Side-chain replacements in a minibinder against the anti-CBASS protein Acb1

The target was the viral anti-CBASS protein Acb1: MAGKGFACLTLDIEQAKEIHKIFKIAGIECLTPTKFHVTVMQDESNPDIDILVNDATYTATITGVERLGKPGGEWEAIVLLLKSPEIENRHKELKNAGFNHKFPDYTCHMSIVYKPKDTDLDLIELVFKLGVLPEELTFGNEYMETST

The starting binder had the sequence: SADAADPAELKAIKAAFRALLGKMSPPEAIEVFQKLLSALRKKIKDVDKMMKKTDSDQDKKDMKDILKYLLKLYKLALEVLLEFLDKEEEEDQ

Predicted structure:
């Protein structure tokens, strides 16, 4: 089965370990540090996205917490919403190159937990509002993913 | 409630948390402090609910001060546990 055409950025491993530890202590069964990422482009019409990846780094700030997906659904997630002009520019570059993002709008976000417990949203919101998460996140190691 | 954010009180609580942690293994520390964090979270939610139900401006101000104090305690407990666990990882070489 051909992949789904994902272009992604990986969270800095030291920040990923820090975020993972914070949420684990708070009682969240979150993703392992190496799985924290941001999708820059998801183009299912180009399952073999062939972009010139680079070693650039991008910065983002956390702007909120949101539930994505239908409650109880297979890919229900709680995410950190992000703001990053640099990542948004990369997304626009791919759109201008002819790739078609699956969704009409691009919302930069990073999943923290899939199939969350009923209390996870409020708890992740609390941790964010306490200001204990890194103020600025660094993403890099751009890669292409053909399936998830 | 002018003392809800007393820096001297928070420093004393921080020292007490550190002293307690010094008597624990990492698994014990996680278990004990997760229960503390859970209890604080419940109190934070309860105060937030009571604040939304009251019509008194003074009662809302008092509850807001209590809420601020509880949030600082939650943050303090979390940070002290993280500090402890980080030190244990470095010393485990």
């Amino acid at each position: 089965m051909a992949g789904k055409g994902f272009a992604c950025l990986t969270l800095d491993i030291e920040q990923a370990k820090e975020i993972h530890k914070i949420f684990k202590i708070a009682g969240i069964e979150c993703l392992t540090p190496t799985k924290f990422h941001v999708t820059v482009m998801q183009d299912e019409s180009n399952p073999d996205i062939d972009i010139l990846v680079n070693d650039a780094t991008y910065t983002a700030t956390i702007t909120g917490v949101e539930r994505l997906g239908k409650p109880g659904g297979e890919w229900e997630a709680i995410v950190l919403l992000l703001k990053s002009p640099e990542i948004e520019n990369r997304h626009k570059e791919l759109k201008n190159a002819g790739f078609n993002h699956k969704f009409p709008d691009y919302t930069c976000h990073m999943s923290i937990v899939y199939k969350p417990k009923d209390t996870d949203l409020d708890l992740i919101e609390l941790v964010f509002k306490l200001g204990v998460l890194p103020e600025e996140l660094t993403f890099g190691n751009e890669y292409m993913e053909t399936s998830t | 409630s002018a003392d809800a954010a007393d820096p001297a009180e928070l420093k004393a609580i921080k020292a007490a948390f550190r002293a307690l942690l010094g008597k624990m293994s990492p698994p014990e520390a996680i278990e004990v402090f997760q229960k503390l964090l859970s209890a604080l979270r419940k109190k934070i939610k309860d105060v937030d609910k009571m604040m939304k139900k009251t019509d008194s401006d003074q009662d809302k101000k008092d509850m807001k001060d209590i809420l601020k104090y509880l949030l600082k305690l939650y943050k303090l407990a979390l940070e002290v546990l993280l500090e402890f666990l980080d030190k244990e990882e470095e010393e485990d070489q």

Nothing was tested in the laboratory, and all structures and effects on binding are computational predictions.

The first mutant changed binder L to I at position 37, L to Q at 78 and L to P at 81, and ranked lower than the parent sequence. No reliable complex was obtained. L37 in helix 2 had grazed target I25, while in helix 3, L78 had rested against target I25 and V132, and L81 against I25. A polar amide and a helix-breaking proline probably suited this nonpolar patch poorly, although their effects were not separated.

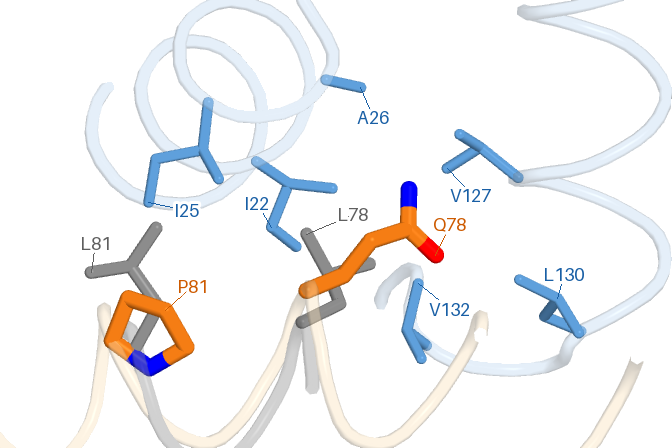
L to Q at 78 and L to P at 81, overlaid on the parent pose near target I22, I25, L130 and V132, with old side chains gray, new ones orange and target residues blue. In every panel, a dashed line is a polar contact in that particular model; the description keeps to bonds found in a majority of the models.

Replacing L with R at position 71 weakened the modelled interaction. This helix 3 leucine had only brushed target L126 and L130. The mutant's placement was uncertain, but a charge may be unwelcome beside those leucines.

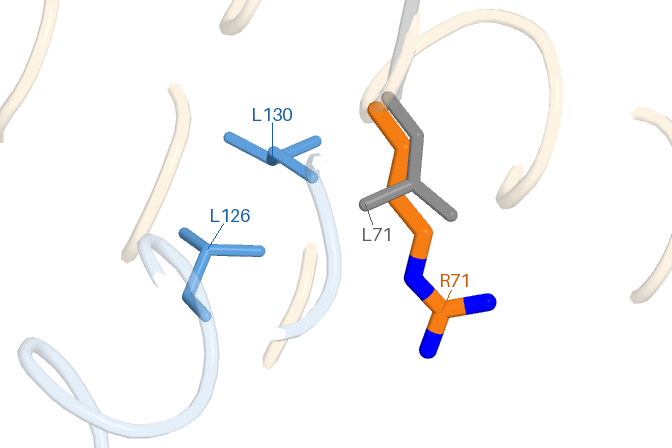
L to R at 71, with target L126 and L130.

A change of K to D at position 75 was predicted to worsen binding and gave no dependable pose. From helix 3, the lysine had hydrogen-bonded to the backbone of target L130 and lain against V132. Aspartate is shorter and cannot donate a hydrogen bond to a backbone carbonyl, which may explain the loss.

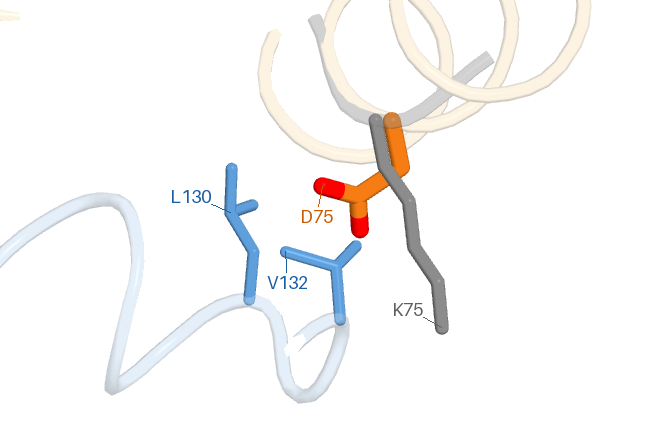
K to D at 75, overlaid on the parent pose, with target L130 and V132.

The combination of L to A at position 37, L to Y at 81 and L to F at 85 was inferior by the score. All three leucines had bordered target I25, with L37 making the lightest contact. Shrinking one and adding rings at the others may have spoiled the fit, but the new contacts could not be established.

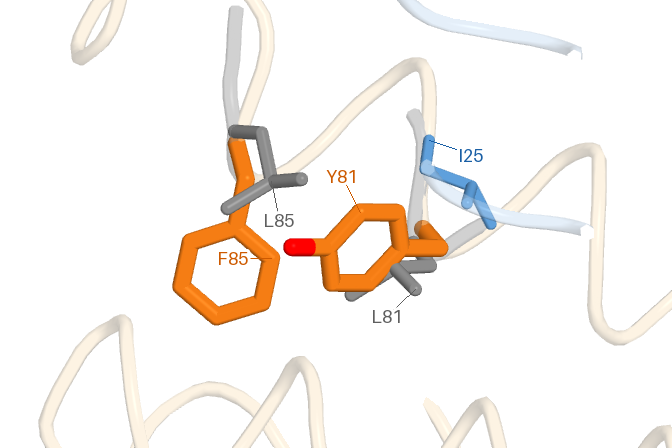
L to F at 85 and L to Y at 81, with target I25.

With Q to E at position 34, the binder ranked lower and could not be placed reliably. The helix 2 glutamine had hydrogen-bonded to the backbone of target K24 and I25. Glutamate has nearly the same shape but lacks the amide hydrogens, suggesting that a donor mattered here.

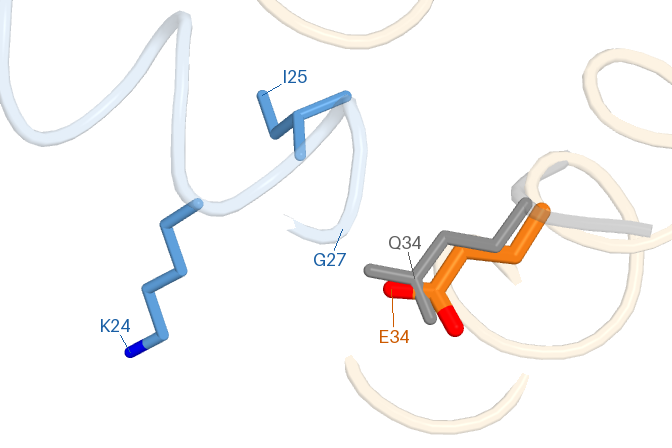
Q to E at 34, overlaid on the parent pose, with target K24, I25 and G27.

Changing Q to D at position 34, L to V at 78 and E to I at 79 was expected to reduce affinity. The binding mode was unresolved. Aspartate again removed the donor at 34, valine shortened the reach toward target I25 and V132, and isoleucine replaced a helix 3 glutamate that had touched V132. Any of these could have contributed.

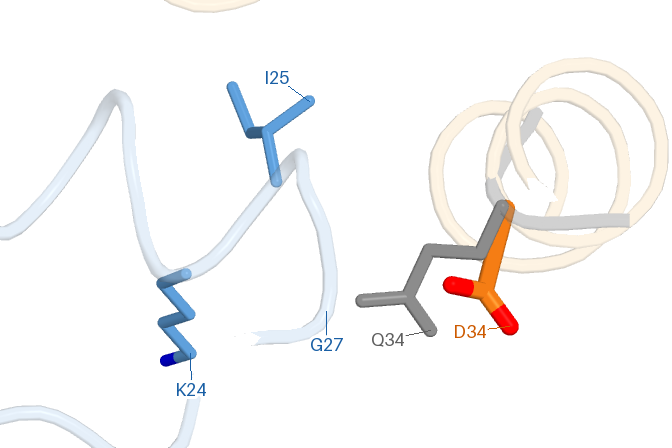
Q to D at 34, with target K24, I25 and G27.

The modelled interaction also weakened with E to N at position 89. Near the end of helix 3, this glutamate had formed a salt bridge with target K21, which neutral asparagine cannot do. That was a plausible cause, although the mutant's pose was uncertain.

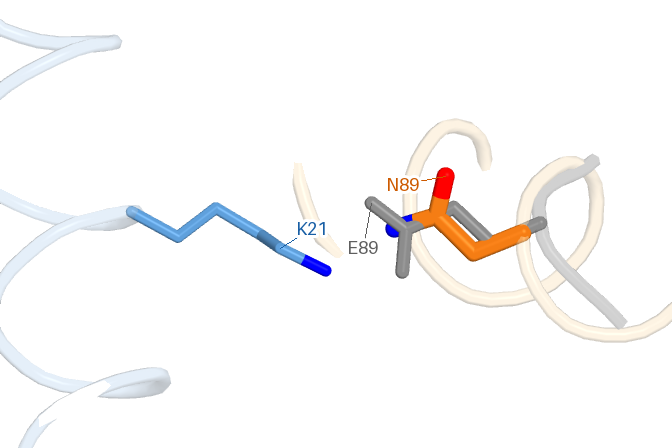
E to N at 89, overlaid on the parent pose, with target K21.

The mutant with I to L at position 30 was predicted to bind far better. In helix 2, isoleucine had made no consistent target contact, whereas leucine settled against target I25. Leucine branches farther from the backbone and favors helices, so it probably reached this nonpolar surface more easily. The gain came even though binder Q34 lost its hydrogen bond to I25, keeping the one to K24. This mutant became the parent sequence.

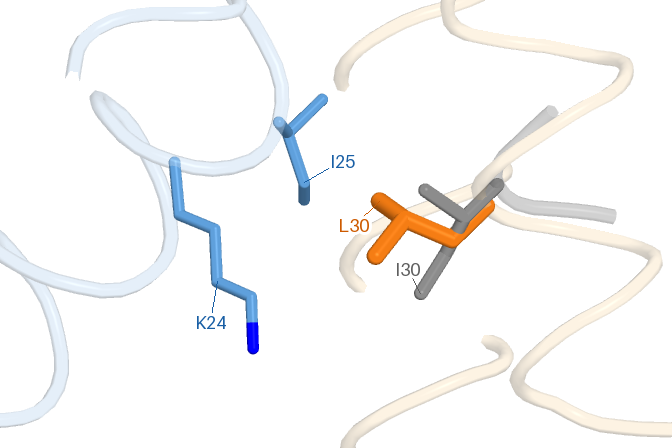
I to L at 30, with target K24 and I25.

Together, R to K at position 41, L to I at 71 and E to D at 89 ranked far lower than the new parent sequence. R41 in helix 2 had lain against target L123 and L126, L71 had skimmed L126 and L130, and E89 had paired with K21. Each replacement kept the chemical class but altered reach or shape. No trustworthy pose emerged to show which mattered.

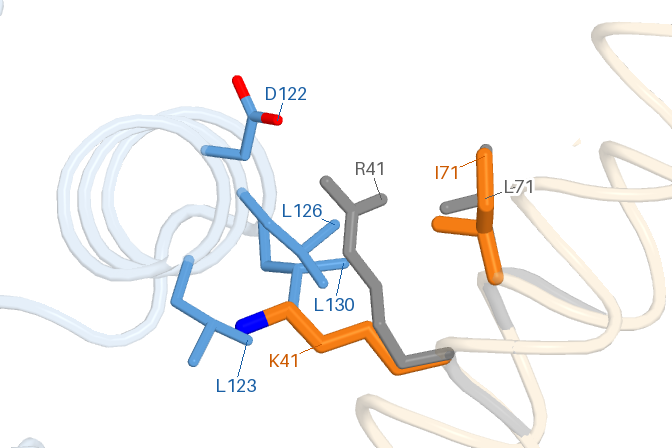
R to K at 41 and L to I at 71, overlaid on the parent pose, with target D122, L123, L126 and L130.

A large drop in predicted affinity followed L to K at position 81, L to F at 82 and L to M at 85. All three helix 3 leucines had contacted target I25, with L82 also reaching K21 and I22, and L85 reaching K21. The added charge or bulk may have disturbed this cluster, but the complex was too uncertain to tell.

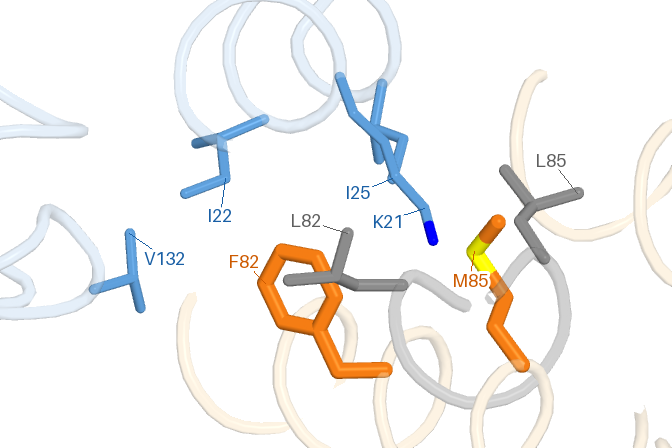
L to F at 82 and L to M at 85, with target K21, I22, I25 and V132.

The mutant carrying K to Q at position 75, L to I at 81 and L to I at 82 was markedly inferior by the score and had no well-defined pose. Glutamine might not have reached the target L130 backbone as lysine had. The isoleucines, branching close to the helix, might also have fitted less well against target I25.

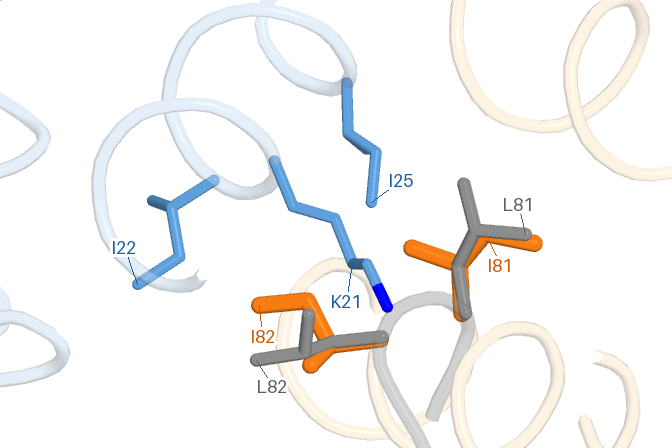
L to I at 82 and 81, with target K21, I22 and I25.

Combining A to K at position 4, Q to G at 34 and E to I at 79 made the modelled interaction much weaker, leaving the binder's placement unclear. A4 lay in a loop without lasting target contact, and E79 had touched target V132. Glycine removed the side chain that bonded to the target K24 backbone and could have loosened helix 2, making it a plausible contributor.

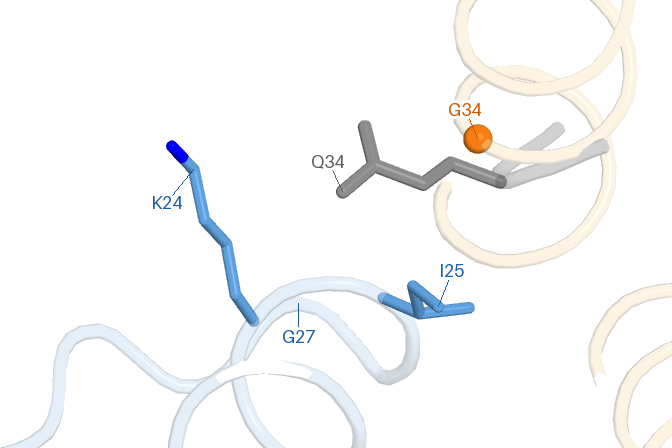
Q to G at 34, with target K24, I25 and G27.

Replacing E with A at position 31, D with K at 65 and L with K at 82 was expected to enhance affinity greatly. Positions 31 (helix 2) and 65 (helix 3) had no persistent target contact before or after. L82 had touched target K21, I22 and I25. Lysine kept the two isoleucine contacts and exchanged K21 for E18, with which it formed a salt bridge. Its hydrocarbon stem and charged tip appeared to suit this border between nonpolar and acidic surface, although the other replacements may have helped. All three entered the parent sequence.

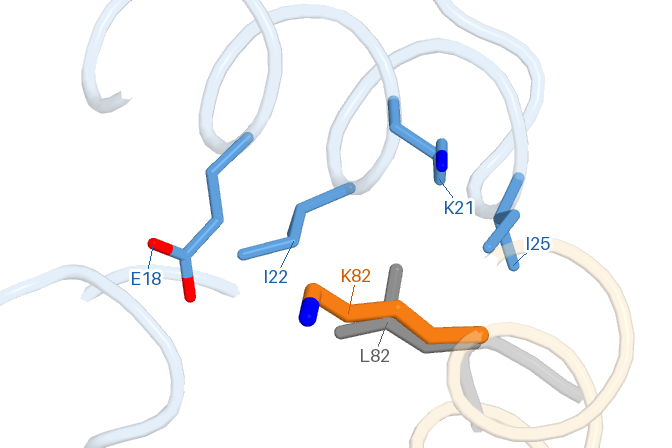
L to K at 82, with target E18, K21, I22 and I25.

The set of L to W at position 30, Y to V at 74 and L to Y at 85 was predicted to bind much worse. No credible pose was found. Both leucines had contacted target I25, where large rings may have caused crowding. Y74 in helix 3 had covered target L126 and L130, which the smaller valine would probably struggle to do.

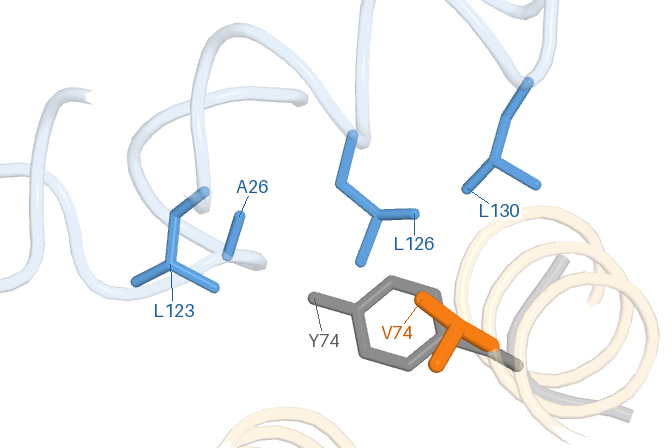
Y to V at 74, with target A26, L123, L126 and L130.

On its own, K to V at position 82 ranked far lower. Valine still touched target I25 but lost I22 and all contact with E18, including the salt bridge. Binder L78 also lost its contact with target I22. This supported a direct role for K82, probably through both length and charge.

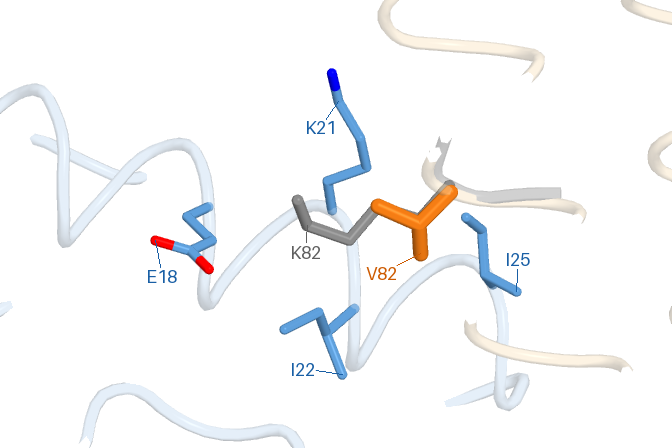
K to V at 82, with target E18, K21, I22 and I25.

The modelled interaction weakened sharply with L to M at position 30, Y to H at 74 and K to R at 82, and the pose became unreliable. Methionine was a more flexible partner for target I25, and histidine a smaller, more polar one for L126 and L130. Arginine kept the charge that had paired with target E18, but its own effect could not be separated from theirs.

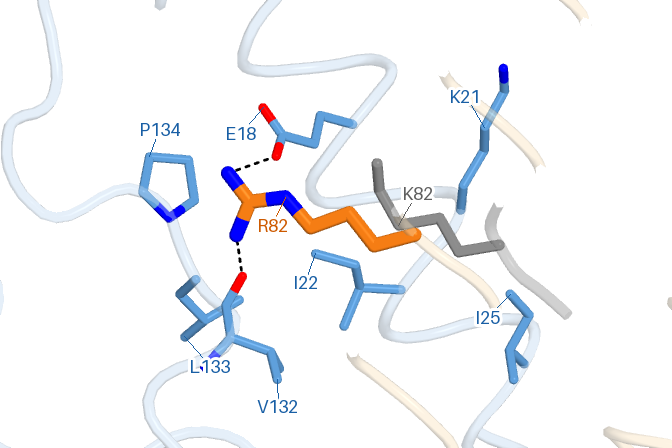
K to R at 82, with target E18, K21, I22, I25 and V132.

A change of R to Y at position 41 was superior by the score. In this parent sequence, arginine only grazed target D122, L123 and L126, whereas tyrosine sat against both leucines. Binder L71 also gained packing against target L126, and binder K75 against L130. An aromatic ring probably suited this nonpolar surface better than a flexible, charged chain. The replacement was carried forward.

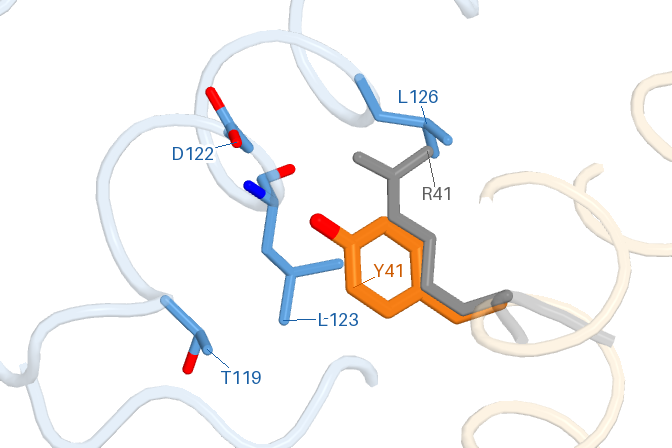
R to Y at 41, with target T119, D122, L123 and L126.

Changing L to Q at position 78 was expected to reduce affinity substantially, and no convincing complex was obtained. The leucine had nestled among target I22, I25 and V132, where a polar amide would probably lack hydrogen-bond partners. This replacement had also been present in the first mutant, and here it was sufficient alone for a loss.

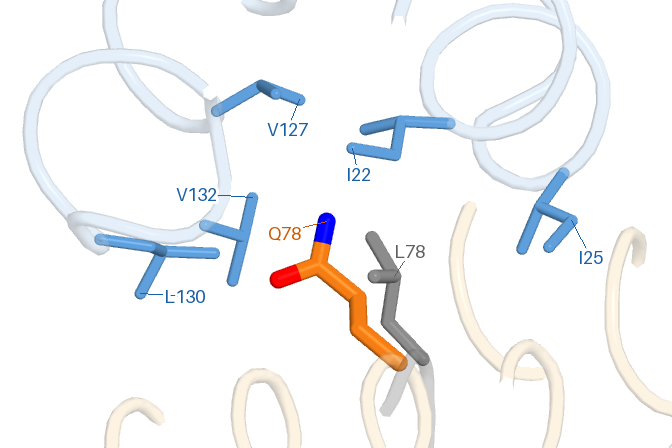
L to Q at 78, overlaid on the parent pose, with target I22, I25, V127, L130 and V132.

The best design combined I to L at position 30, E to A at 31, R to Y at 41, D to K at 65 and L to K at 82. It ranked far higher than the starting binder and had a confidently predicted interface.

Its sequence was: SADAADPAELKAIKAAFRALLGKMSPPEALAVFQKLLSALYKKIKDVDKMMKKTDSDQDKKDMKKILKYLLKLYKLALEVLKEFLDKEEEEDQ

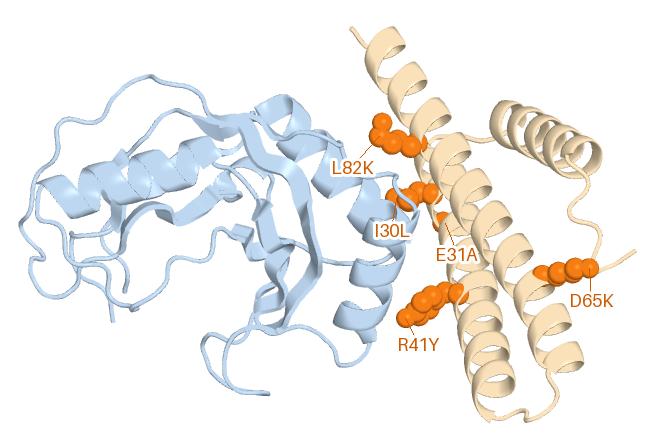
The final complex, with the target pale blue, the binder pale orange and side chains that differ from the start as orange spheres.

Overall, the predictions favored nonpolar coverage of two target patches by binder helices 2 and 3. Around target I22, I25 and V132, they favored leucine at binder positions 30 and 78, supported by L37, L81 and L85, which were varied only in combinations. Over target L123, L126 and L130, they favored tyrosine at 41 and leucine at 71, alongside binder I44 and Y74.

At the margins, the predictions favored hydrogen-bond donors for the target backbone, with binder Q34 reaching K24 and binder K75 reaching L130. They also favored complementary charges, with binder K82 spanning the nonpolar patch to target E18, and binder E89 joining D86 opposite target K21. The replacements to avoid, by these predictions, were acids at 34 or 75, arginine at 71, glutamine at 78, a short nonpolar side chain at 82 and loss of the negative charge at 89.